Biochemist: The target is Regulator of SigK: MMDKKMLLENGLLAQYVLGELNAKDREQIEQLLASDAELKAHFDQLEADFEQLGQDNAIAPPAAVKSQLLDAIKSSASNDTKVVHLQPKNNTKWYLGIAASIAAFLLAGSFWMYNQLNDVKQQLQTVESNNTELNTTIEVLNKELQDTNTFYTAIVNPDTEQYILKGNDLLPEAKVVSYVNHKTKSVVINTERLPKLDADHDYQMWADVEGEMINMGVISKDKNLMTMAYIDHAESLNITIEPAGGNDHPTVEKLVTNVYIN

The starting binder is a nanobody: QVQLQESGGGLVQPGGSLRLSCAASGSISEIKWAGWYRQAPGKQREPVAISYSEDNLRYAEPVKGRFTISRDNAQNKVYLQMNSLKPEDTAVYYCWLLFRPTFSSSWGQGTQVTVSS

Where does it sit?

Structural biologist: On an acidic surface of strands and loops. The nanobody's W33, I50, Y52 and W96 gather around the target's V252, while its framework residues Y37 and W107 meet E253. Numbering is sequential along each chain, not by an antibody scheme, and every residue we discuss above 117 is the target's. All the structures and effects here are computational predictions, evaluated at the interface rather than measured.

Biochemist: The start is our first baseline. How does R58K+R100W+F103Y compare?

Structural biologist: R58, in CDR2, forms a salt bridge with D248 and a hydrogen bond with H249. In CDR3, R100 grazes Y260, and F103 rests against N258 and Y260. The trial scores far below the baseline. No reliable pose emerges, so the contacts cannot tell us which swap is responsible.

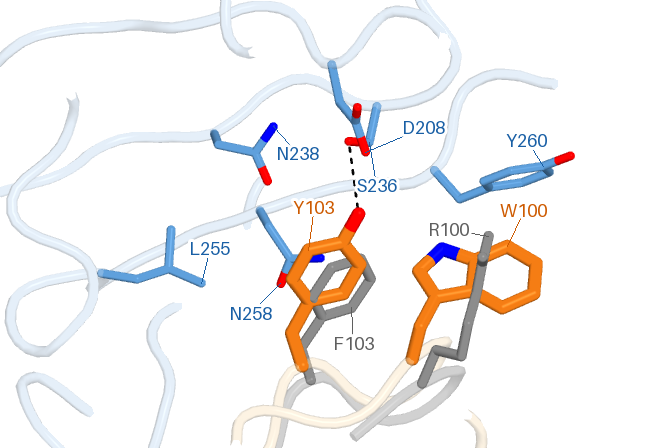
F103Y and R100W near the target's L255, N258 and Y260, with old side chains gray, new ones orange and target residues blue. Throughout, dashed lines are the polar contacts of just the one model drawn; the text counts only contacts that most of the models share.

Biochemist: What about E54R?

Structural biologist: E54, in CDR2, has no consistent target contact. The swap is predicted to improve binding and joins the baseline. Arginine finds no steady partner either, though reversing the charge may suit an acidic surface from a distance.

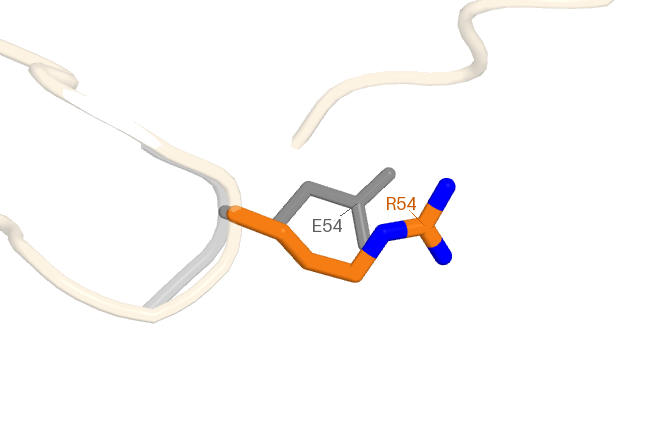
E54R, with no target residue close enough to draw.

Biochemist: And F103H?

Structural biologist: This replaces the ring lying against N258 and Y260, and it scores far below the baseline. Histidine keeps both neighbors, reaches L255 and hydrogen-bonds to N258, while R100 loses a hydrogen bond to Y260. Burying a more polar ring probably costs more than its new bond repays.

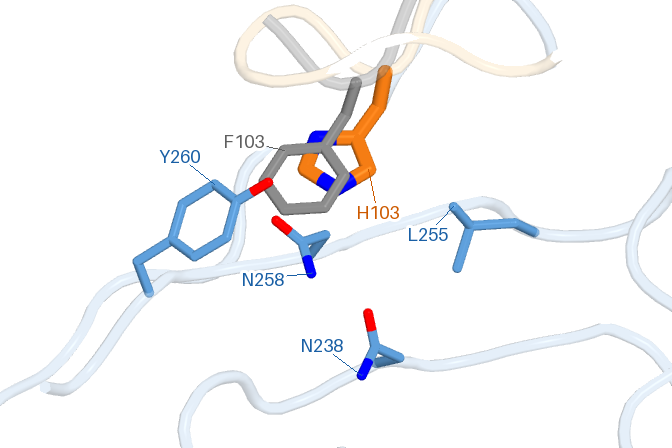
F103H among the target's N238, L255, N258 and Y260.

Biochemist: What happens with R58H+R100L+P101W?

Structural biologist: R58 and R100 lie against and hydrogen-bond to H249 and Y260, respectively, and P101 in CDR3 brushes Y260. The set is predicted to impair binding severely. H58 preserves the H249 contacts and L100 bonds to Y260 through its backbone, but W101 has no steady partner, and F103 trades Y260 for L255 and T257. Altered CDR3 packing may be the cost.

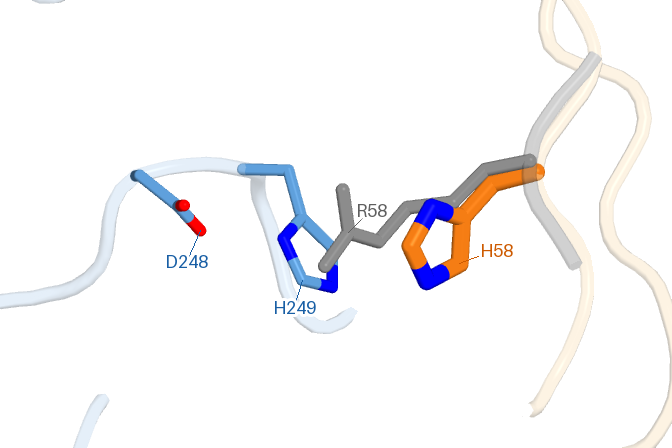
R58H beside the target's D248 and H249.

Biochemist: How does K32W+Y52S+S105N fare?

Structural biologist: K32, in CDR1, pairs with D208. Y52, in CDR2, covers M213, P250 and V252 and bonds to P250's backbone, while S105 in CDR3 has no regular contact. This trial scores above the baseline, so all three carry forward.

The pose shifts. W32 lies against D208, G211 and M213 and bonds to G211's backbone, S52 hydrogen-bonds to E212, and N105 just reaches N168. A large ring gained at 32 may complement the one removed at 52, but no swap is isolated.

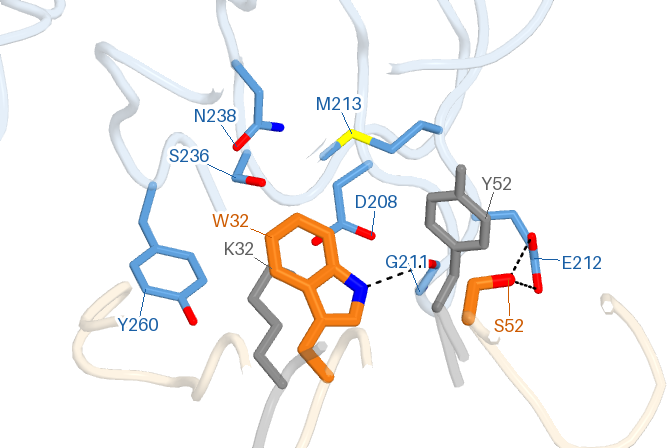
K32W and Y52S with the target's D208, G211, E212 and M213.

Biochemist: Then W32K+P101E?

Structural biologist: W32 has the contacts just described, and P101 now leans on Y260. The pair scores below the baseline. In a shifted pose, K32 recovers its D208 salt bridge and E101 holds nothing steadily. The bridge may not replace tryptophan's broader packing, although either swap could contribute.

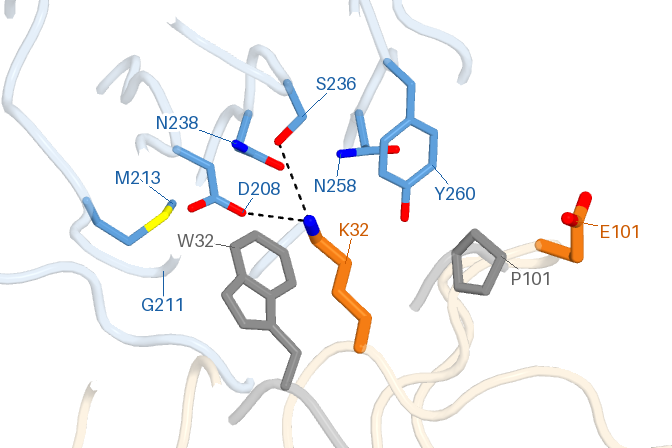
W32K and P101E with the target's D208, G211, M213 and Y260.

Biochemist: What does S53L+F103L do?

Structural biologist: S53, in CDR2, skims E212, and F103 now spans S236, N258, V259 and Y260. The result scores about level with the baseline, which stays. L53 meets G211 and L103 retains only N258, while R54 and R100 gain salt bridges to E210 and E235. Those gains may offset the lost packing, and leucine keeps 103 hydrophobic.

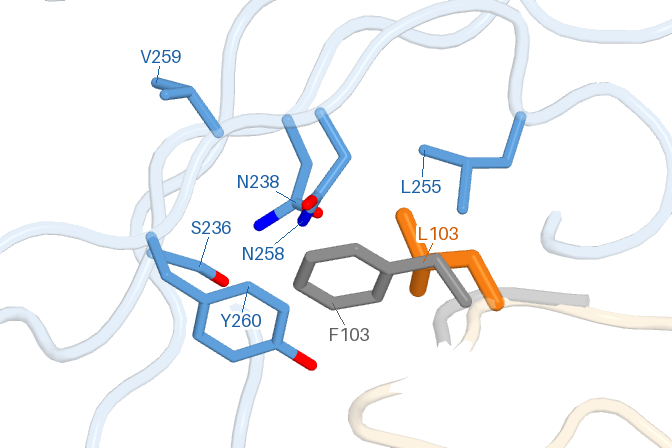
F103L near the target's S236, N258, V259 and Y260.

Biochemist: And N105D?

Structural biologist: N105 makes only glancing contact with N168. Aspartate there is predicted to impair binding greatly. It has no steady partner, the pose moves, F103 loses S236 and V259, and W107 leaves E253. Since the size hardly changes, I suspect repulsion from the acidic surface.

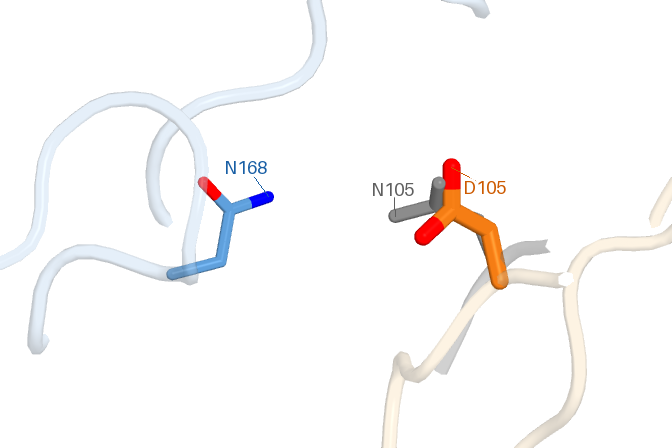
N105D beside the target's N168.

Biochemist: How about D55R+P101E?

Structural biologist: D55, in CDR2, has no stable contact, and P101 rests on Y260. Together the swaps score above the baseline, and both are kept.

Neither new side chain touches the target consistently, but the pose changes. I50 regains V252, R54 pairs with E235, and N56 switches its hydrogen bond from E212 to G211's backbone, while W32 and W33 give up some packing. A more positive CDR2 may favor this placement, though the two effects cannot be separated.

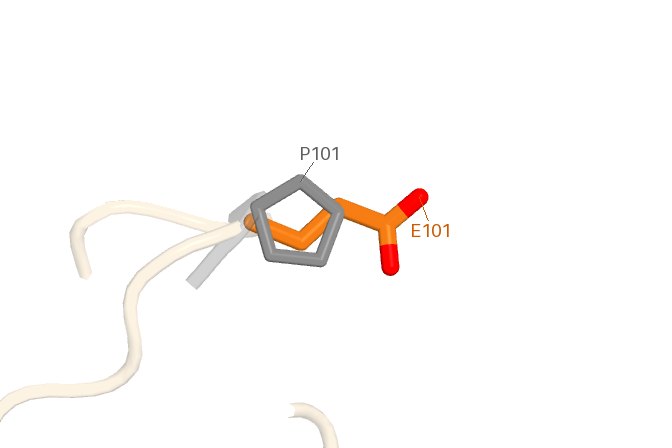
P101E, with the old binder laid onto the new pose and no target residue close enough to draw.

Biochemist: What comes of R58Y?

Structural biologist: R58 sits against H249. With tyrosine, the design scores below the baseline. Y58 makes no lasting contact, and N105 loses a hydrogen bond it now makes to D169. Perhaps the rigid ring cannot follow the path of the flexible arginine.

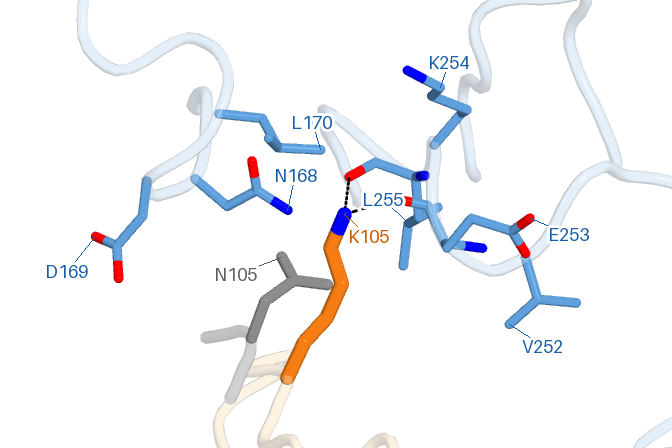
N105K near the target's N168, D169, L170 and E253.

Biochemist: Just ahead of that trial, on the same baseline, comes R54Q+N105K. How does it do?

Structural biologist: R54 lies along E210 and G211 and bridges to E235, while N105 bonds to D169 and touches L170. The pair scores far below the baseline, without a dependable pose. Disturbing both polar contacts is a plausible cause.

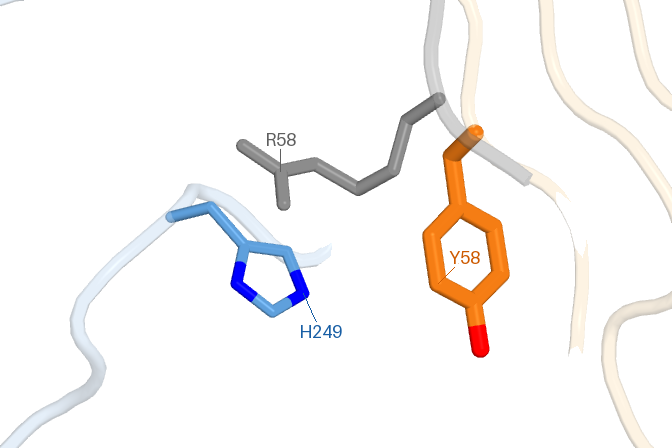
R58Y beside the target's H249.

Biochemist: And R58H+W96M+L98M?

Structural biologist: Alongside R58's contact with H249, the CDR3 residues W96 and L98 cover V252 and E253, and L255, respectively. A large impairment of binding is predicted. H58 hydrogen-bonds to H249 and M98 reaches V252 and L255, but M96 only grazes V252, and I50 loses that residue. Removing tryptophan's broad face probably loosens this cluster, though it is not tested alone.

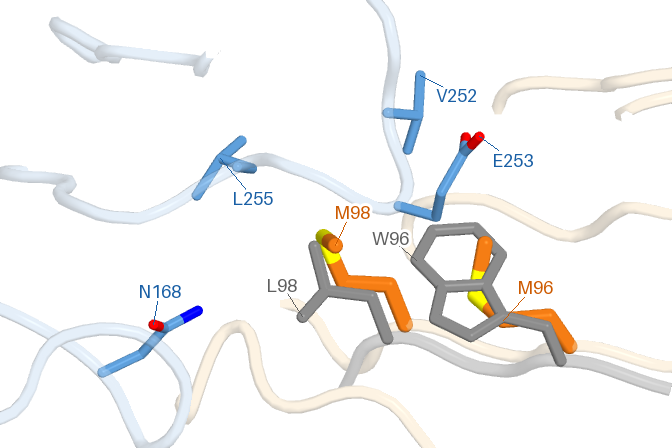
L98M and W96M with the target's V252, E253 and L255.

Biochemist: What about W32R+R54E+N56V?

Structural biologist: W32 now makes only light contacts, including D208, S236 and N238. R54 pairs with E235, and N56 in CDR2 bonds to G211's backbone. This trial lands far below the baseline. R32 gains a salt bridge to D208 and hydrogen bonds to S236 and N238, but E54 and V56 both disengage. The losses seem to outweigh the gains, and E54 may be repelled by E210 and E235.

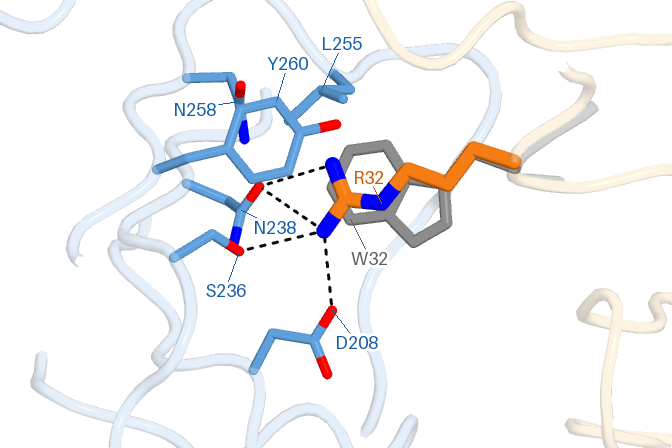
W32R with the target's D208, S236 and N238.

Biochemist: How does N56M+R100M+F103Y compare?

Structural biologist: N56 holds G211's backbone, and R100 lies on Y260, bonding to it through its own backbone. F103 makes a backbone hydrogen bond to N168 and nestles against it and L255 through N258. These swaps are predicted to impair binding sharply, and no trustworthy pose is available to explain why. Tyrosine's hydroxyl might fit poorly at 103, but it is never tried alone.

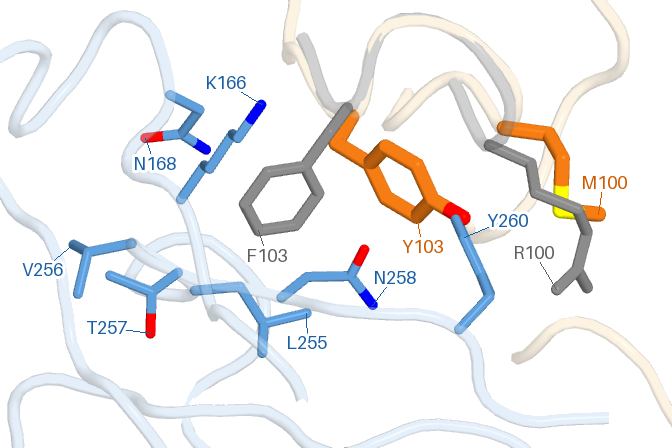
F103Y and R100M, laid onto the earlier design's pose, near the target's N168, L255, N258 and Y260.

Biochemist: And R58N+R100I+N105H?

Structural biologist: The arginines contact H249 and Y260, and N105 engages D169 and L170. The combination scores far below the baseline. N58 loses H249, and I100 touches Y260 without the backbone bond. H105 gives up D169 but bonds to N168 and L255's backbone, lying against L170, E253 and L255. Its added contacts apparently do not repay the losses.

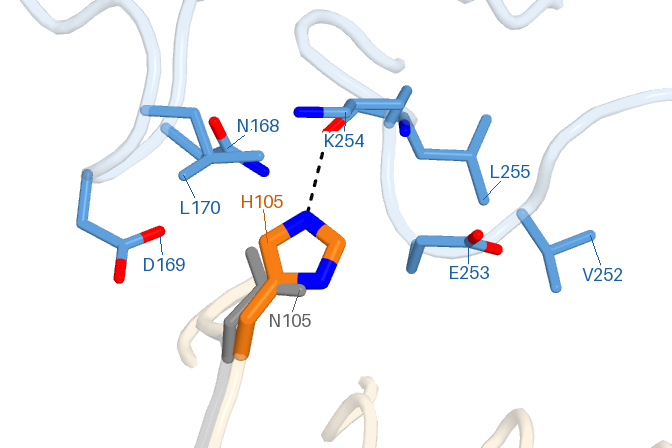
N105H among the target's N168, D169, L170, E253 and L255.

Biochemist: What does S52R+N105S give?

Structural biologist: S52 brushes G211, and N105 has its D169 and L170 contacts. Predicted binding is greatly impaired, and the pose is too uncertain to read. Arginine might crowd position 52, or serine might be too short to reach D169.

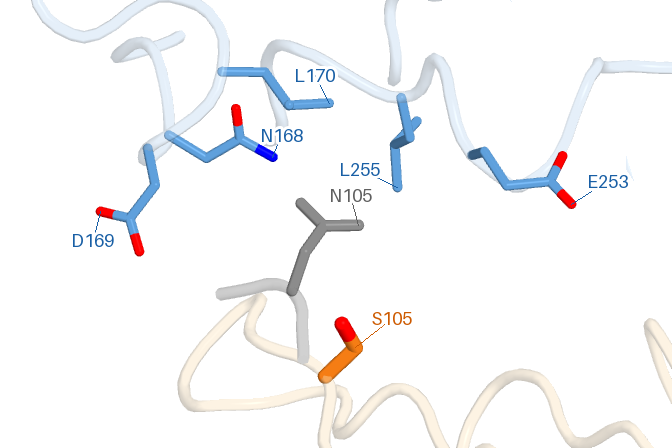
N105S near the target's N168, D169 and L170.

Biochemist: And S52Q+R54K+R100L?

Structural biologist: These replace the light touch on G211, the arginine paired with E235 and the one on Y260. The trial scores far below the baseline and yields no convincing pose, so the contacts offer no explanation. Keeping a positive charge at 54 is not enough in this combination.

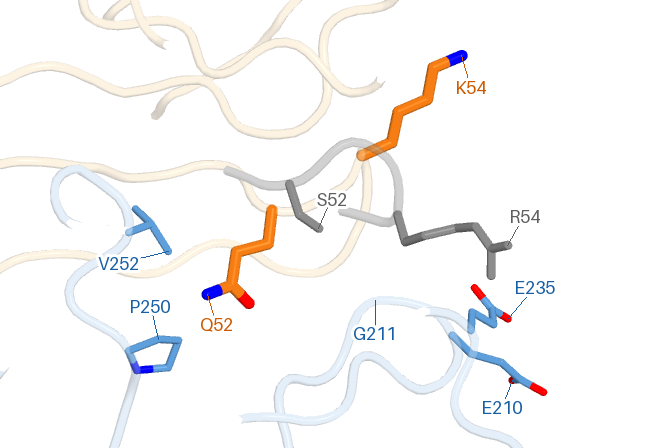
R54K and S52Q, laid onto the earlier design's pose, near the target's E210, G211 and E235.

Biochemist: Which design is best overall?

Structural biologist: The one carrying K32W+Y52S+E54R+D55R+P101E+S105N. It scores far above the start, with a confidently predicted interface: QVQLQESGGGLVQPGGSLRLSCAASGSISEIWWAGWYRQAPGKQREPVAISSSRRNLRYAEPVKGRFTISRDNAQNKVYLQMNSLKPEDTAVYYCWLLFRETFSNSWGQGTQVTVSS

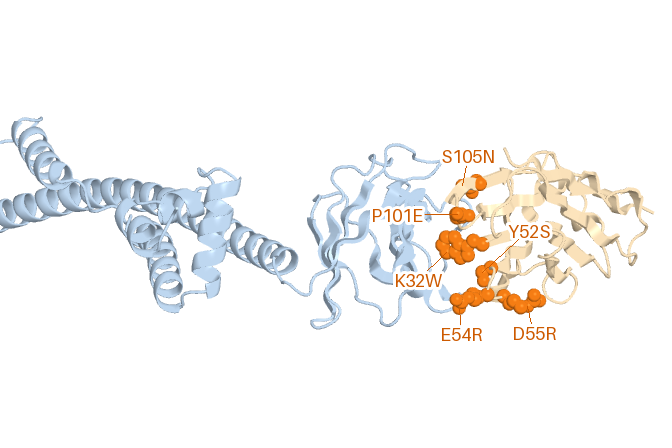
The whole final complex, with the target pale blue, the binder pale orange and side chains that differ from the start as orange spheres.

Biochemist: So what does this target want from a binder?

Structural biologist: The predictions favor a hydrophobic center, with the binder's W33, I50 and W96 around V252, L98 on L255, and Y37 and W107 against E253. Position 103 suits a nonpolar side chain: phenylalanine is retained, leucine is tolerated alongside S53L, and histidine scores poorly.

Around that center, they favor arginine at 54 near E210 and E235, and neutral asparagines at 56 and 105 bonding to G211 and D169. Arginines at 58 and 100 lie on H249 and Y260. The best design also has tryptophan at 32, a small serine at 52 and a more positive CDR2, though much of this evidence comes from combined swaps.

The clearest things to avoid are aspartate at 105, histidine at 103, tyrosine at 58 and glutamate at 54. Charge depends on location, since E101 is accommodated. Extra hydrogen bonds do not by themselves improve predicted binding when existing contacts are lost.